Nanobody design against a phage helix-turn-helix protein: mutant notes

The target is a helix-turn-helix DNA binding domain protein from unclassified Caudoviricetes.

Target sequence: MTGESVITDEQLDEWEAQNVHRGNKAAAPILRELTPEQRTVAVAEAHTRMNLSAGWNYSGAVWQAVQDLKAGRTPCLDAAADYRKRENERTGR

Starting nanobody, numbered sequentially from its first residue: QVQLVESGGGSVQAGGSLRLSCAASGSTSSILTIGWYRQAPGKQRELVAAILVFGLTEYADFVKGRFTISRDNAKNTVYLQMNSLKPEDTAVYYCKALAPDEEDEDIDEDYWGQGTQVTVSS

Predicted structure:
């Protein structure tokens, strides 16, 4: 159980400096468009997208999450939550 | 390229505990996420727990605080502590890492371990 915290500019700088892979590094400037609180949501949305479908690279999934958050949406997190709701109704009622 | 080796599976009675280990080797500095999935007979493979970038963690709802994922950075090893095990937790548990392909860095690839069997008897 990890306490959710914000992702700060300093954490982005450290992550970017320590990662040698160009694709991984590219996610940092994309996340800088968001507030620290929004970055945590975007990372969760991007990870969920990559779990739900193939064909995404990480920076692409992060970019899409940022666009979706700017539009007030988290479609992949919403889909994961809806699946859990249906499973709870099937097994826990 | 990333290689993953799971260990720690076995048979236990309901209510028991197991600790799974996933040792990562190869290009481990490029790993974006690493976590555990499981597949029971006749069911789809499903997420159990994962460690994301920036130290974020994610758990499936069915875990409900019974499992804890952790990492030992010095050993490049990820653990799944499984407590209060139930018969429905019986499955093959797989470690998965998401990391860029070595030949085409614009592609991220899933690297899977071979799986370790967990059997929980009533």
């Amino acid at each position: 159980m990890t306490g959710e915290s914000v992702i700060t500019d300093e954490q982005l700088d450290e992550w970017e400096a320590q990662n040698v892979h160009r694709g991984n590094k590219a996610a940092a400037p994309i996340l800088r468009e968001l507030t620290p609180e929004q970055r945590t949501v975007a990372v969760a949305e991007a990870h969920t997208r990559m779990n739900l479908s193939a064909g995404w690279n990480y920076s692409g999934a992060v970019w899409q999450a940022v666009q979706d958050l700017k539009a007030g949406r988290t479609p992949c997190l919403d889909a994961a939550a809806d699946y859990r709701k249906r499973e709870n109704e099937r097994t826990g009622r | 390229q990333v290689q993953l080796v799971e260990s720690g599976g076995g048979s236990v009675q309901a209510g028991g505990s197991l600790r799974l280990s996933c040792a990562a080797s190869g290009s481990t500095s490029s790993i974006l996420t690493i976590g555990w999935y499981r597949q029971a007979p006749g069911k789809q493979r499903e997420l159990v727990a994962a460690i994301l970038v920036f130290g974020l963690t994610e758990y499936a709802d069915f875990v409900k605080g019974r499992f804890t994922i952790s990492r030992d950075n010095a050993k490049n090893t990820v653990y799944l502590q499984m407590n209060s095990l139930k018969p429905e937790d019986t499955a093959v548990y797989y470690c998965k890492a998401l990391a860029p392909d070595e030949e085409d860095e614009d592609i991220d690839e899933d690297y899977w371990g071979q799986g370790t069997q967990v059997t929980v008897s009533s």

Structures and effects alike are computed with a structure prediction model, and no experiment has confirmed any of them.

The first mutant carries L56K, which replaces a nonpolar leucine in CDR2 with a longer, positively charged lysine. The substitution is computed to be unfavorable, so the starting nanobody remains the working design. In that design, binder L56 sits against target residues I7, T40 and V43, a mostly nonpolar patch. With lysine there, the model cannot settle on a reliable placement, so no replacement contacts can be named. A likely reason is that a charged group is a poor substitute for leucine beside I7 and V43.

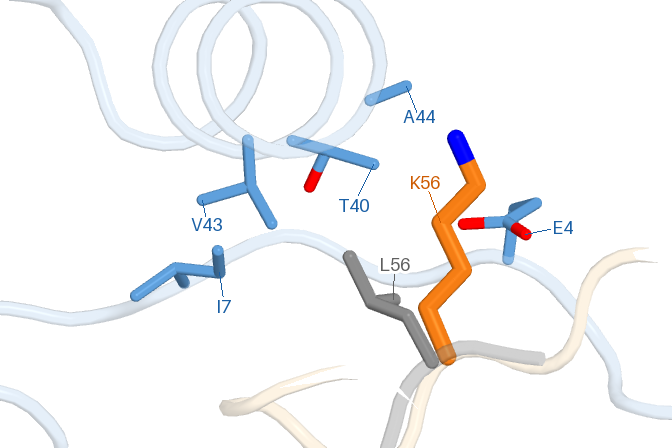
L56K laid onto the earlier design's pose, with the old side chain in gray, the new one in orange and target residues E4, I7, T40, V43 and A44 in blue. Each close-up shows one of several predicted models, with close polar atoms joined by dashes; the text goes by what most predictions agree on, which may be fewer bonds.

Next comes I107L in CDR3, an exchange between two nonpolar side chains of the same size. The substitution is computed to be neutral, and the working design does not change. I107 has no lasting contact with the target, and L107 only grazes target residues G55 and N57. With so little interaction on either side of the exchange, a negligible effect is what one would expect.

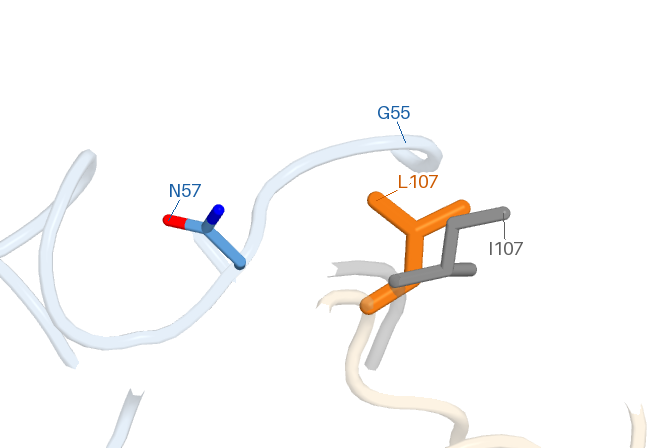
Close-up of I107L with target residues G55 and N57.

The L52M mutant changes a CDR2 leucine to methionine, which is also nonpolar but has a longer, unbranched side chain. It outperforms the starting nanobody in silico and becomes the working design. L52 rests on target residues V43 and H47, whereas M52 keeps only H47. Nearby, binder T33 gains a hydrogen bond to H47, but Y37 loses one to target N51, and V53 gives up its packing on V43 and Y58. More contacts disappear than appear, so the contacts do not clearly account for the gain. The new T33 bond may contribute.

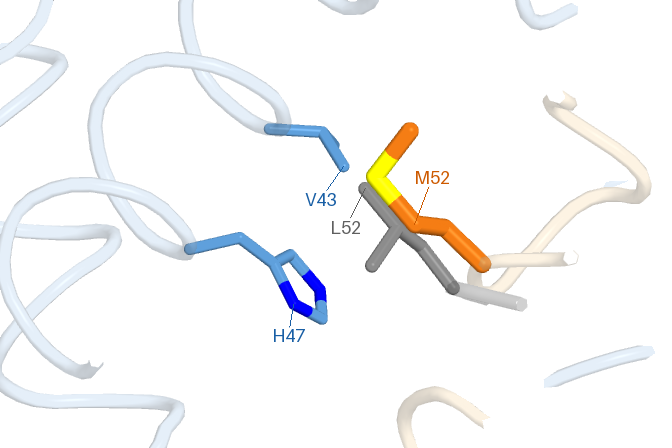
Close-up of L52M with target residues V43 and H47.

With M52 in place, L56R puts arginine, large and positively charged, at the CDR2 position already tested with lysine. It is predicted to impair binding severely, and the working design stands. Before the change, L56 packs on target residues T40 and V43. Afterwards the model offers no dependable position for R56. As with K56, the probable problem is a charge where the target presents a largely nonpolar surface.

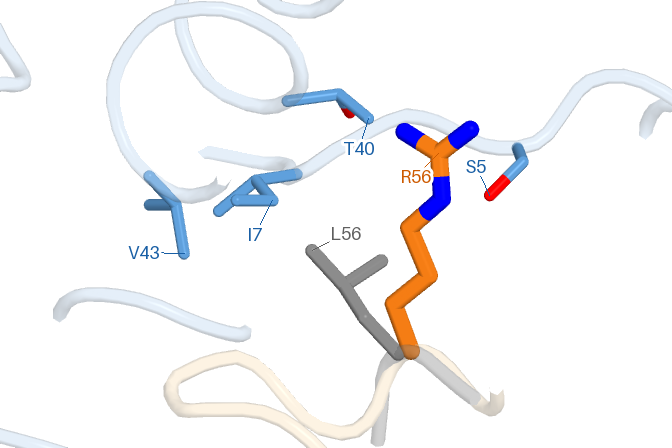
L56R laid onto the earlier design's pose, with target residues S5, I7, T40 and V43.

V53L enlarges a neighboring CDR2 side chain while keeping it nonpolar. This mutant underperforms the working design in silico and is not carried forward. V53 touches target W15, and L53 touches both W15 and Y58. The whole pose shifts as well: binder E105 forms a salt bridge with target R22, D108 packs on N57, and T33 exchanges its hydrogen bond to H47 for simple packing. The listed contacts therefore look richer, yet the prediction is poorer. The lost T33 hydrogen bond may be part of the cost, but the contacts do not settle the matter.

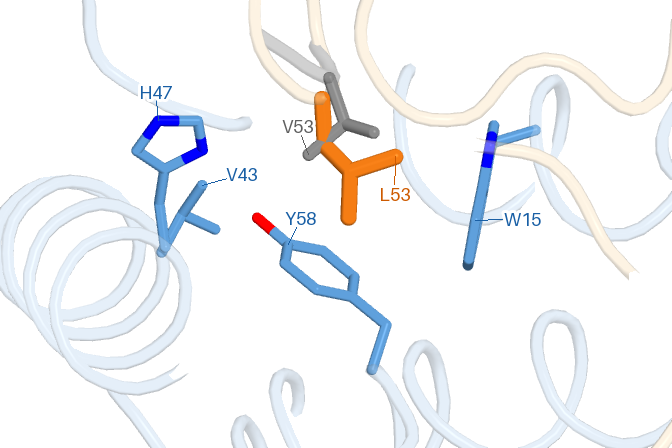
Close-up of V53L with target residues W15, V43, H47 and Y58.

V53I tests the other larger aliphatic side chain at the same position. The substitution is computed to be unfavorable, leaving V53 in the working design. Here I53 reaches W15, V43 and Y58 on the target, compared with W15 alone for V53. T33 again packs on H47 instead of hydrogen bonding to it. Added nonpolar contact at position 53 evidently does not guarantee a better prediction, and the loss of the same polar contact in both mutants is a plausible, unproven factor.

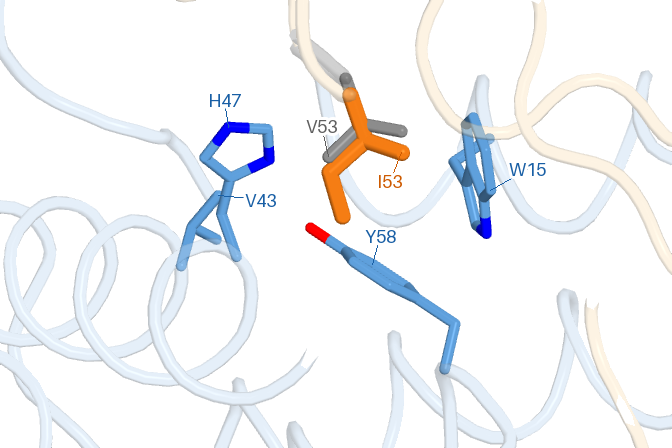
Close-up of V53I with target residues W15, V43, H47 and Y58.

V53S goes the other way, replacing the valine with a small, polar serine. It is predicted to improve binding by a large margin, and S53 enters the working design alongside M52. The serine packs on target residues W15 and Y58, its side chain hydrogen bonds to H47 and Y58, and its backbone makes a further hydrogen bond to H47. Valine's side chain cannot form such bonds, which probably explains much of the gain. Elsewhere, L56 regains contact with I7 and the backbone of E105 bonds to target H21, while D108 loses its packing on M50.

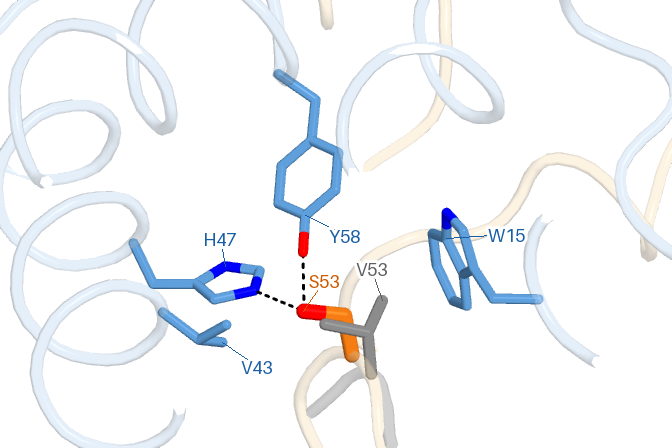
Close-up of V53S with target residues W15, V43, H47 and Y58.

S53Q keeps a polar group at this position but places it on a longer side chain. The mutant falls far below the working design in silico, so S53 stays. Q53 still packs on target residues W15 and Y58, but every hydrogen bond made by S53 is gone, from side chain and backbone alike. L56 also loses I7, while T33 packs on H47 and D108 on M50. Polarity alone thus seems insufficient, and glutamine's extra length may be what prevents it from reproducing serine's contacts.

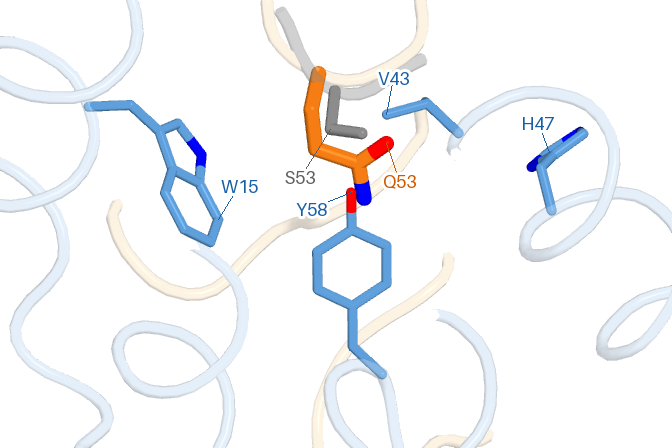
Close-up of S53Q with target residues W15, V43, H47 and Y58.

S53A is a finer test, since alanine is essentially serine without its hydroxyl group. The substitution is computed to be strongly unfavorable, and the working design is kept. A53 retains the packing on W15 and Y58 but loses the side-chain hydrogen bonds to H47 and Y58, as well as the backbone bond to H47. D108 regains M50, which does not make up the difference. Because the two side chains are so alike in size, the comparison suggests that the hydroxyl, not smallness alone, matters here.

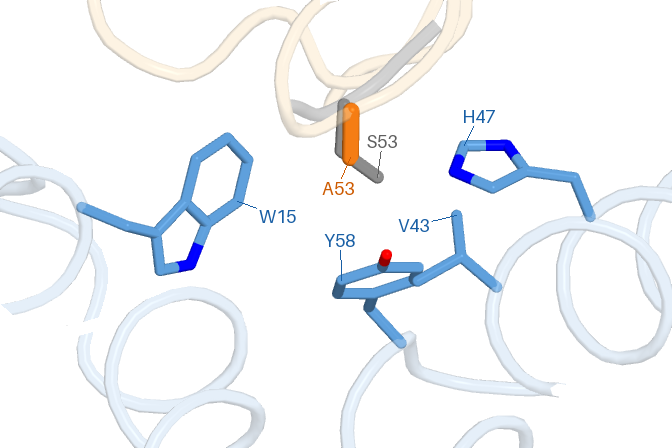
Close-up of S53A with target residues W15, V43, H47 and Y58.

In the S53R mutant, position 53 receives a long, positively charged side chain. It is predicted to impair binding severely, so the serine is retained. The model gives no trustworthy placement for R53, and the contacts of S53 with W15, H47 and Y58 cannot be assumed to survive. Arginine can hydrogen bond, but it is much larger than serine and charged, and either property could make it unsuitable at a site where a small side chain is closely engaged.

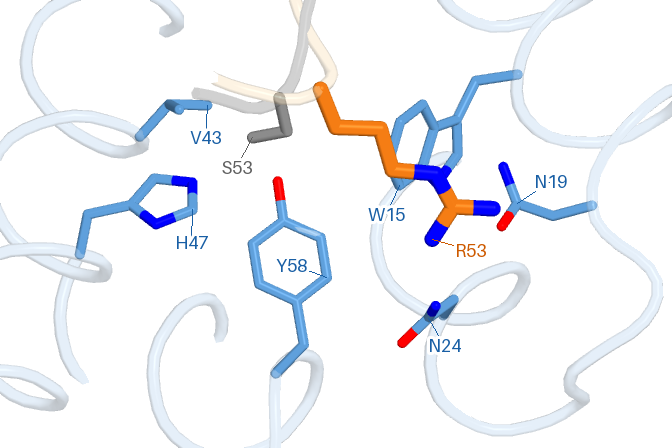
S53R laid onto the earlier design's pose, with target residues W15, N19, N24, V43, H47 and Y58.

L56T returns to position 56 with a smaller side chain that carries a hydroxyl group but no charge. The mutant underperforms the working design in silico by a wide margin and is dropped. L56 now packs on I7, T40 and V43 of the target, and the model finds no reliable pose for T56. Charge cannot be the reason this time. Threonine is less nonpolar than leucine and reaches less far, so it probably fills the patch around I7 and V43 poorly.

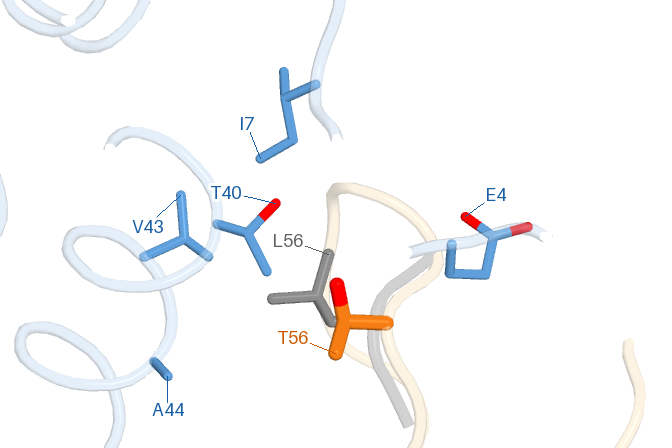
L56T laid onto the earlier design's pose, with target residues E4, I7, T40, V43 and A44.

D108Y moves to CDR3 and exchanges a short, negatively charged aspartate for a large aromatic tyrosine. The substitution is computed to be favorable, and Y108 joins M52 and S53 in the working design. D108 makes only weak contact with target residues M50, W56, N57 and Y58. Y108 packs firmly on H21, M50, N57 and Y58, and its side chain hydrogen bonds to N24. Binder L32 adjusts too, leaving N24 and packing on H47 and M50. Tyrosine's larger surface, together with its ability to hydrogen bond, likely accounts for the improvement.

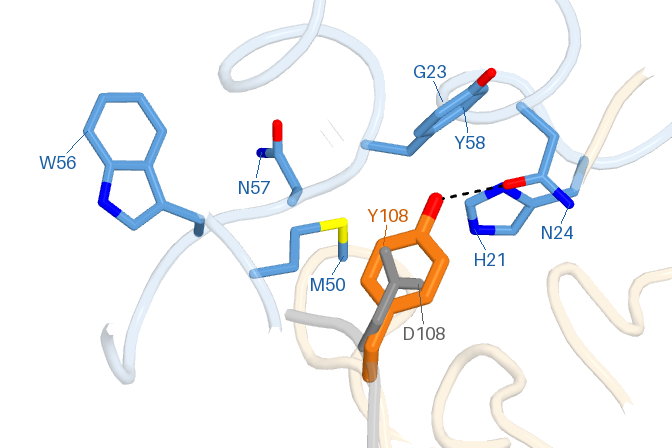
Close-up of D108Y with target residues H21, G23, N24, M50, W56, N57 and Y58.

L56Y introduces an aromatic side chain at position 56, larger than leucine and bearing a hydroxyl. It is predicted to impair binding, and L56 is kept. Unlike the lysine, arginine and threonine variants, Y56 does receive a confident position, packing on target residues T40 and A44. It no longer touches I7 or V43, however. The ring is probably too bulky to occupy leucine's place between those nonpolar residues.

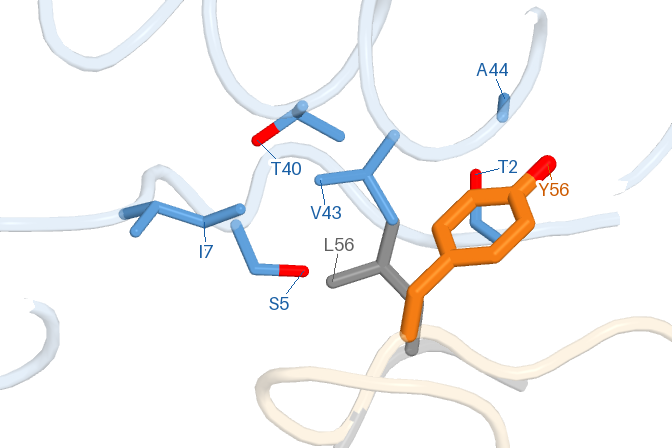
Close-up of L56Y with target residues T2, S5, I7, T40, V43 and A44.

F54W swaps one aromatic side chain in CDR2 for a larger one. The substitution is computed to be strongly unfavorable, and the working design is unaltered. F54 has an extensive nonpolar contact, packing on target residues I7, L12, W15, L31 and V43. The model cannot place W54 with confidence. Both side chains are aromatic, so the difference in size is the most likely obstacle, which would imply a pocket with little room to spare.

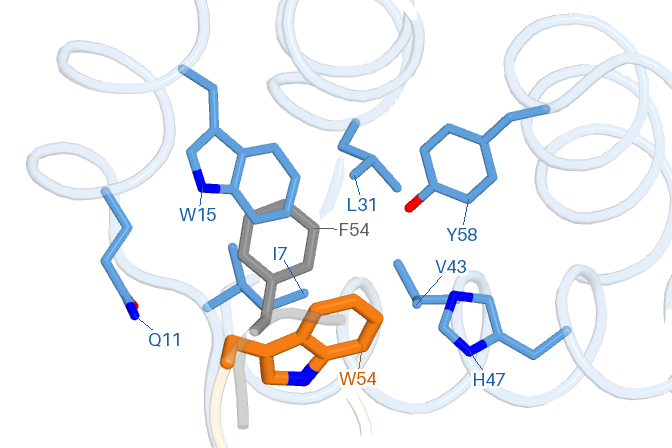
Close-up of F54W with target residues I7, Q11, W15, L31, V43, H47 and Y58.

F54S takes the same position to the opposite extreme, with a small polar side chain. The mutant performs far worse than the working design in silico, so F54 remains. No dependable pose emerges for S54, and the packing of F54 on I7, L12, W15, L31 and V43 has no evident replacement. Serine is too small to fill the space of a phenylalanine ring and offers little to nonpolar neighbors, a reasonable explanation for the size of the loss.

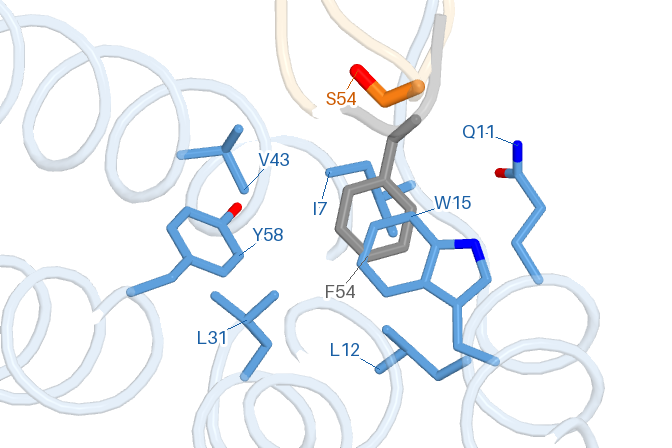
Close-up of F54S with target residues I7, Q11, L12, W15, L31, V43 and Y58.

L32T, in CDR1, replaces a leucine with the smaller, more polar threonine. It is predicted to impair binding, and L32 is retained. In the working design L32 packs on target residues W15, H47, M50 and Y58, while T32 keeps only Y58. Binder L98 picks up M50, but this does not offset the loss. The shorter side chain probably gives up too much nonpolar contact.

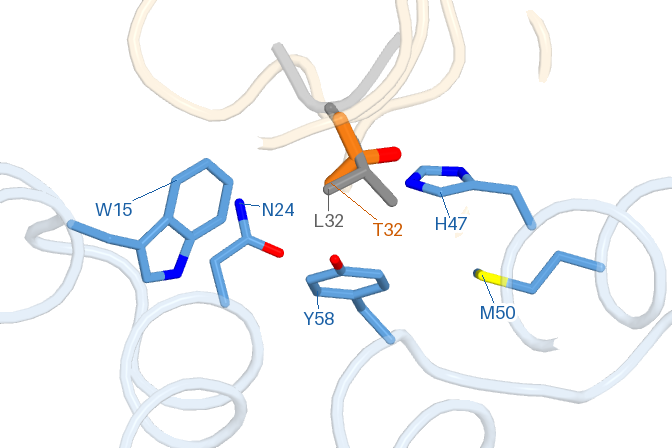
Close-up of L32T with target residues W15, N24, H47, M50 and Y58.

The best design overall is therefore L52M/V53S/D108Y, computed to be far more favorable than the starting nanobody.

Best design sequence: QVQLVESGGGSVQAGGSLRLSCAASGSTSSILTIGWYRQAPGKQRELVAAIMSFGLTEYADFVKGRFTISRDNAKNTVYLQMNSLKPEDTAVYYCKALAPDEEDEDIYEDYWGQGTQVTVSS

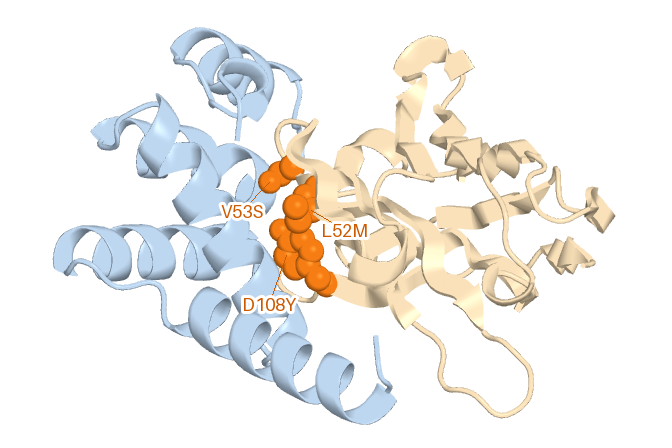
The whole complex, with the target in pale blue, the binder in pale orange and the side chains that differ from the start as orange spheres.

For this target, the predictions favor a nonpolar CDR2 anchor with a small polar contact beside it. F54 fills a pocket formed by target residues I7, L12, W15, L31 and V43, and phenylalanine is preferred to both the larger tryptophan and the small serine. Position 56 calls for leucine against I7, T40 and V43; lysine, arginine, threonine and tyrosine all fare worse, so charge, lost nonpolar surface and excess bulk are all best avoided there.

At position 53, serine is the choice, packing on W15 and Y58 while hydrogen bonding to H47 and Y58. Valine, its larger aliphatic relatives, alanine, glutamine and arginine all fall short, which points to a need for both small size and a hydroxyl. At position 52, methionine is favored over leucine, though the contacts leave the reason open.

Around these residues, L32 should stay nonpolar to cover W15, H47, M50 and Y58, judging from threonine alone. Position 108 benefits from a tyrosine that spans H21, M50, N57 and Y58 and bonds to N24. Position 107 appears tolerant of isoleucine or leucine.

The target's arginines invite acidic partners: in the best design, binder D106 pairs with R22 and E46 with R93. Neither pair has been tested by substitution, but keeping them is sensible, as is avoiding more positive charge near R93, where binder R38 already sits close by.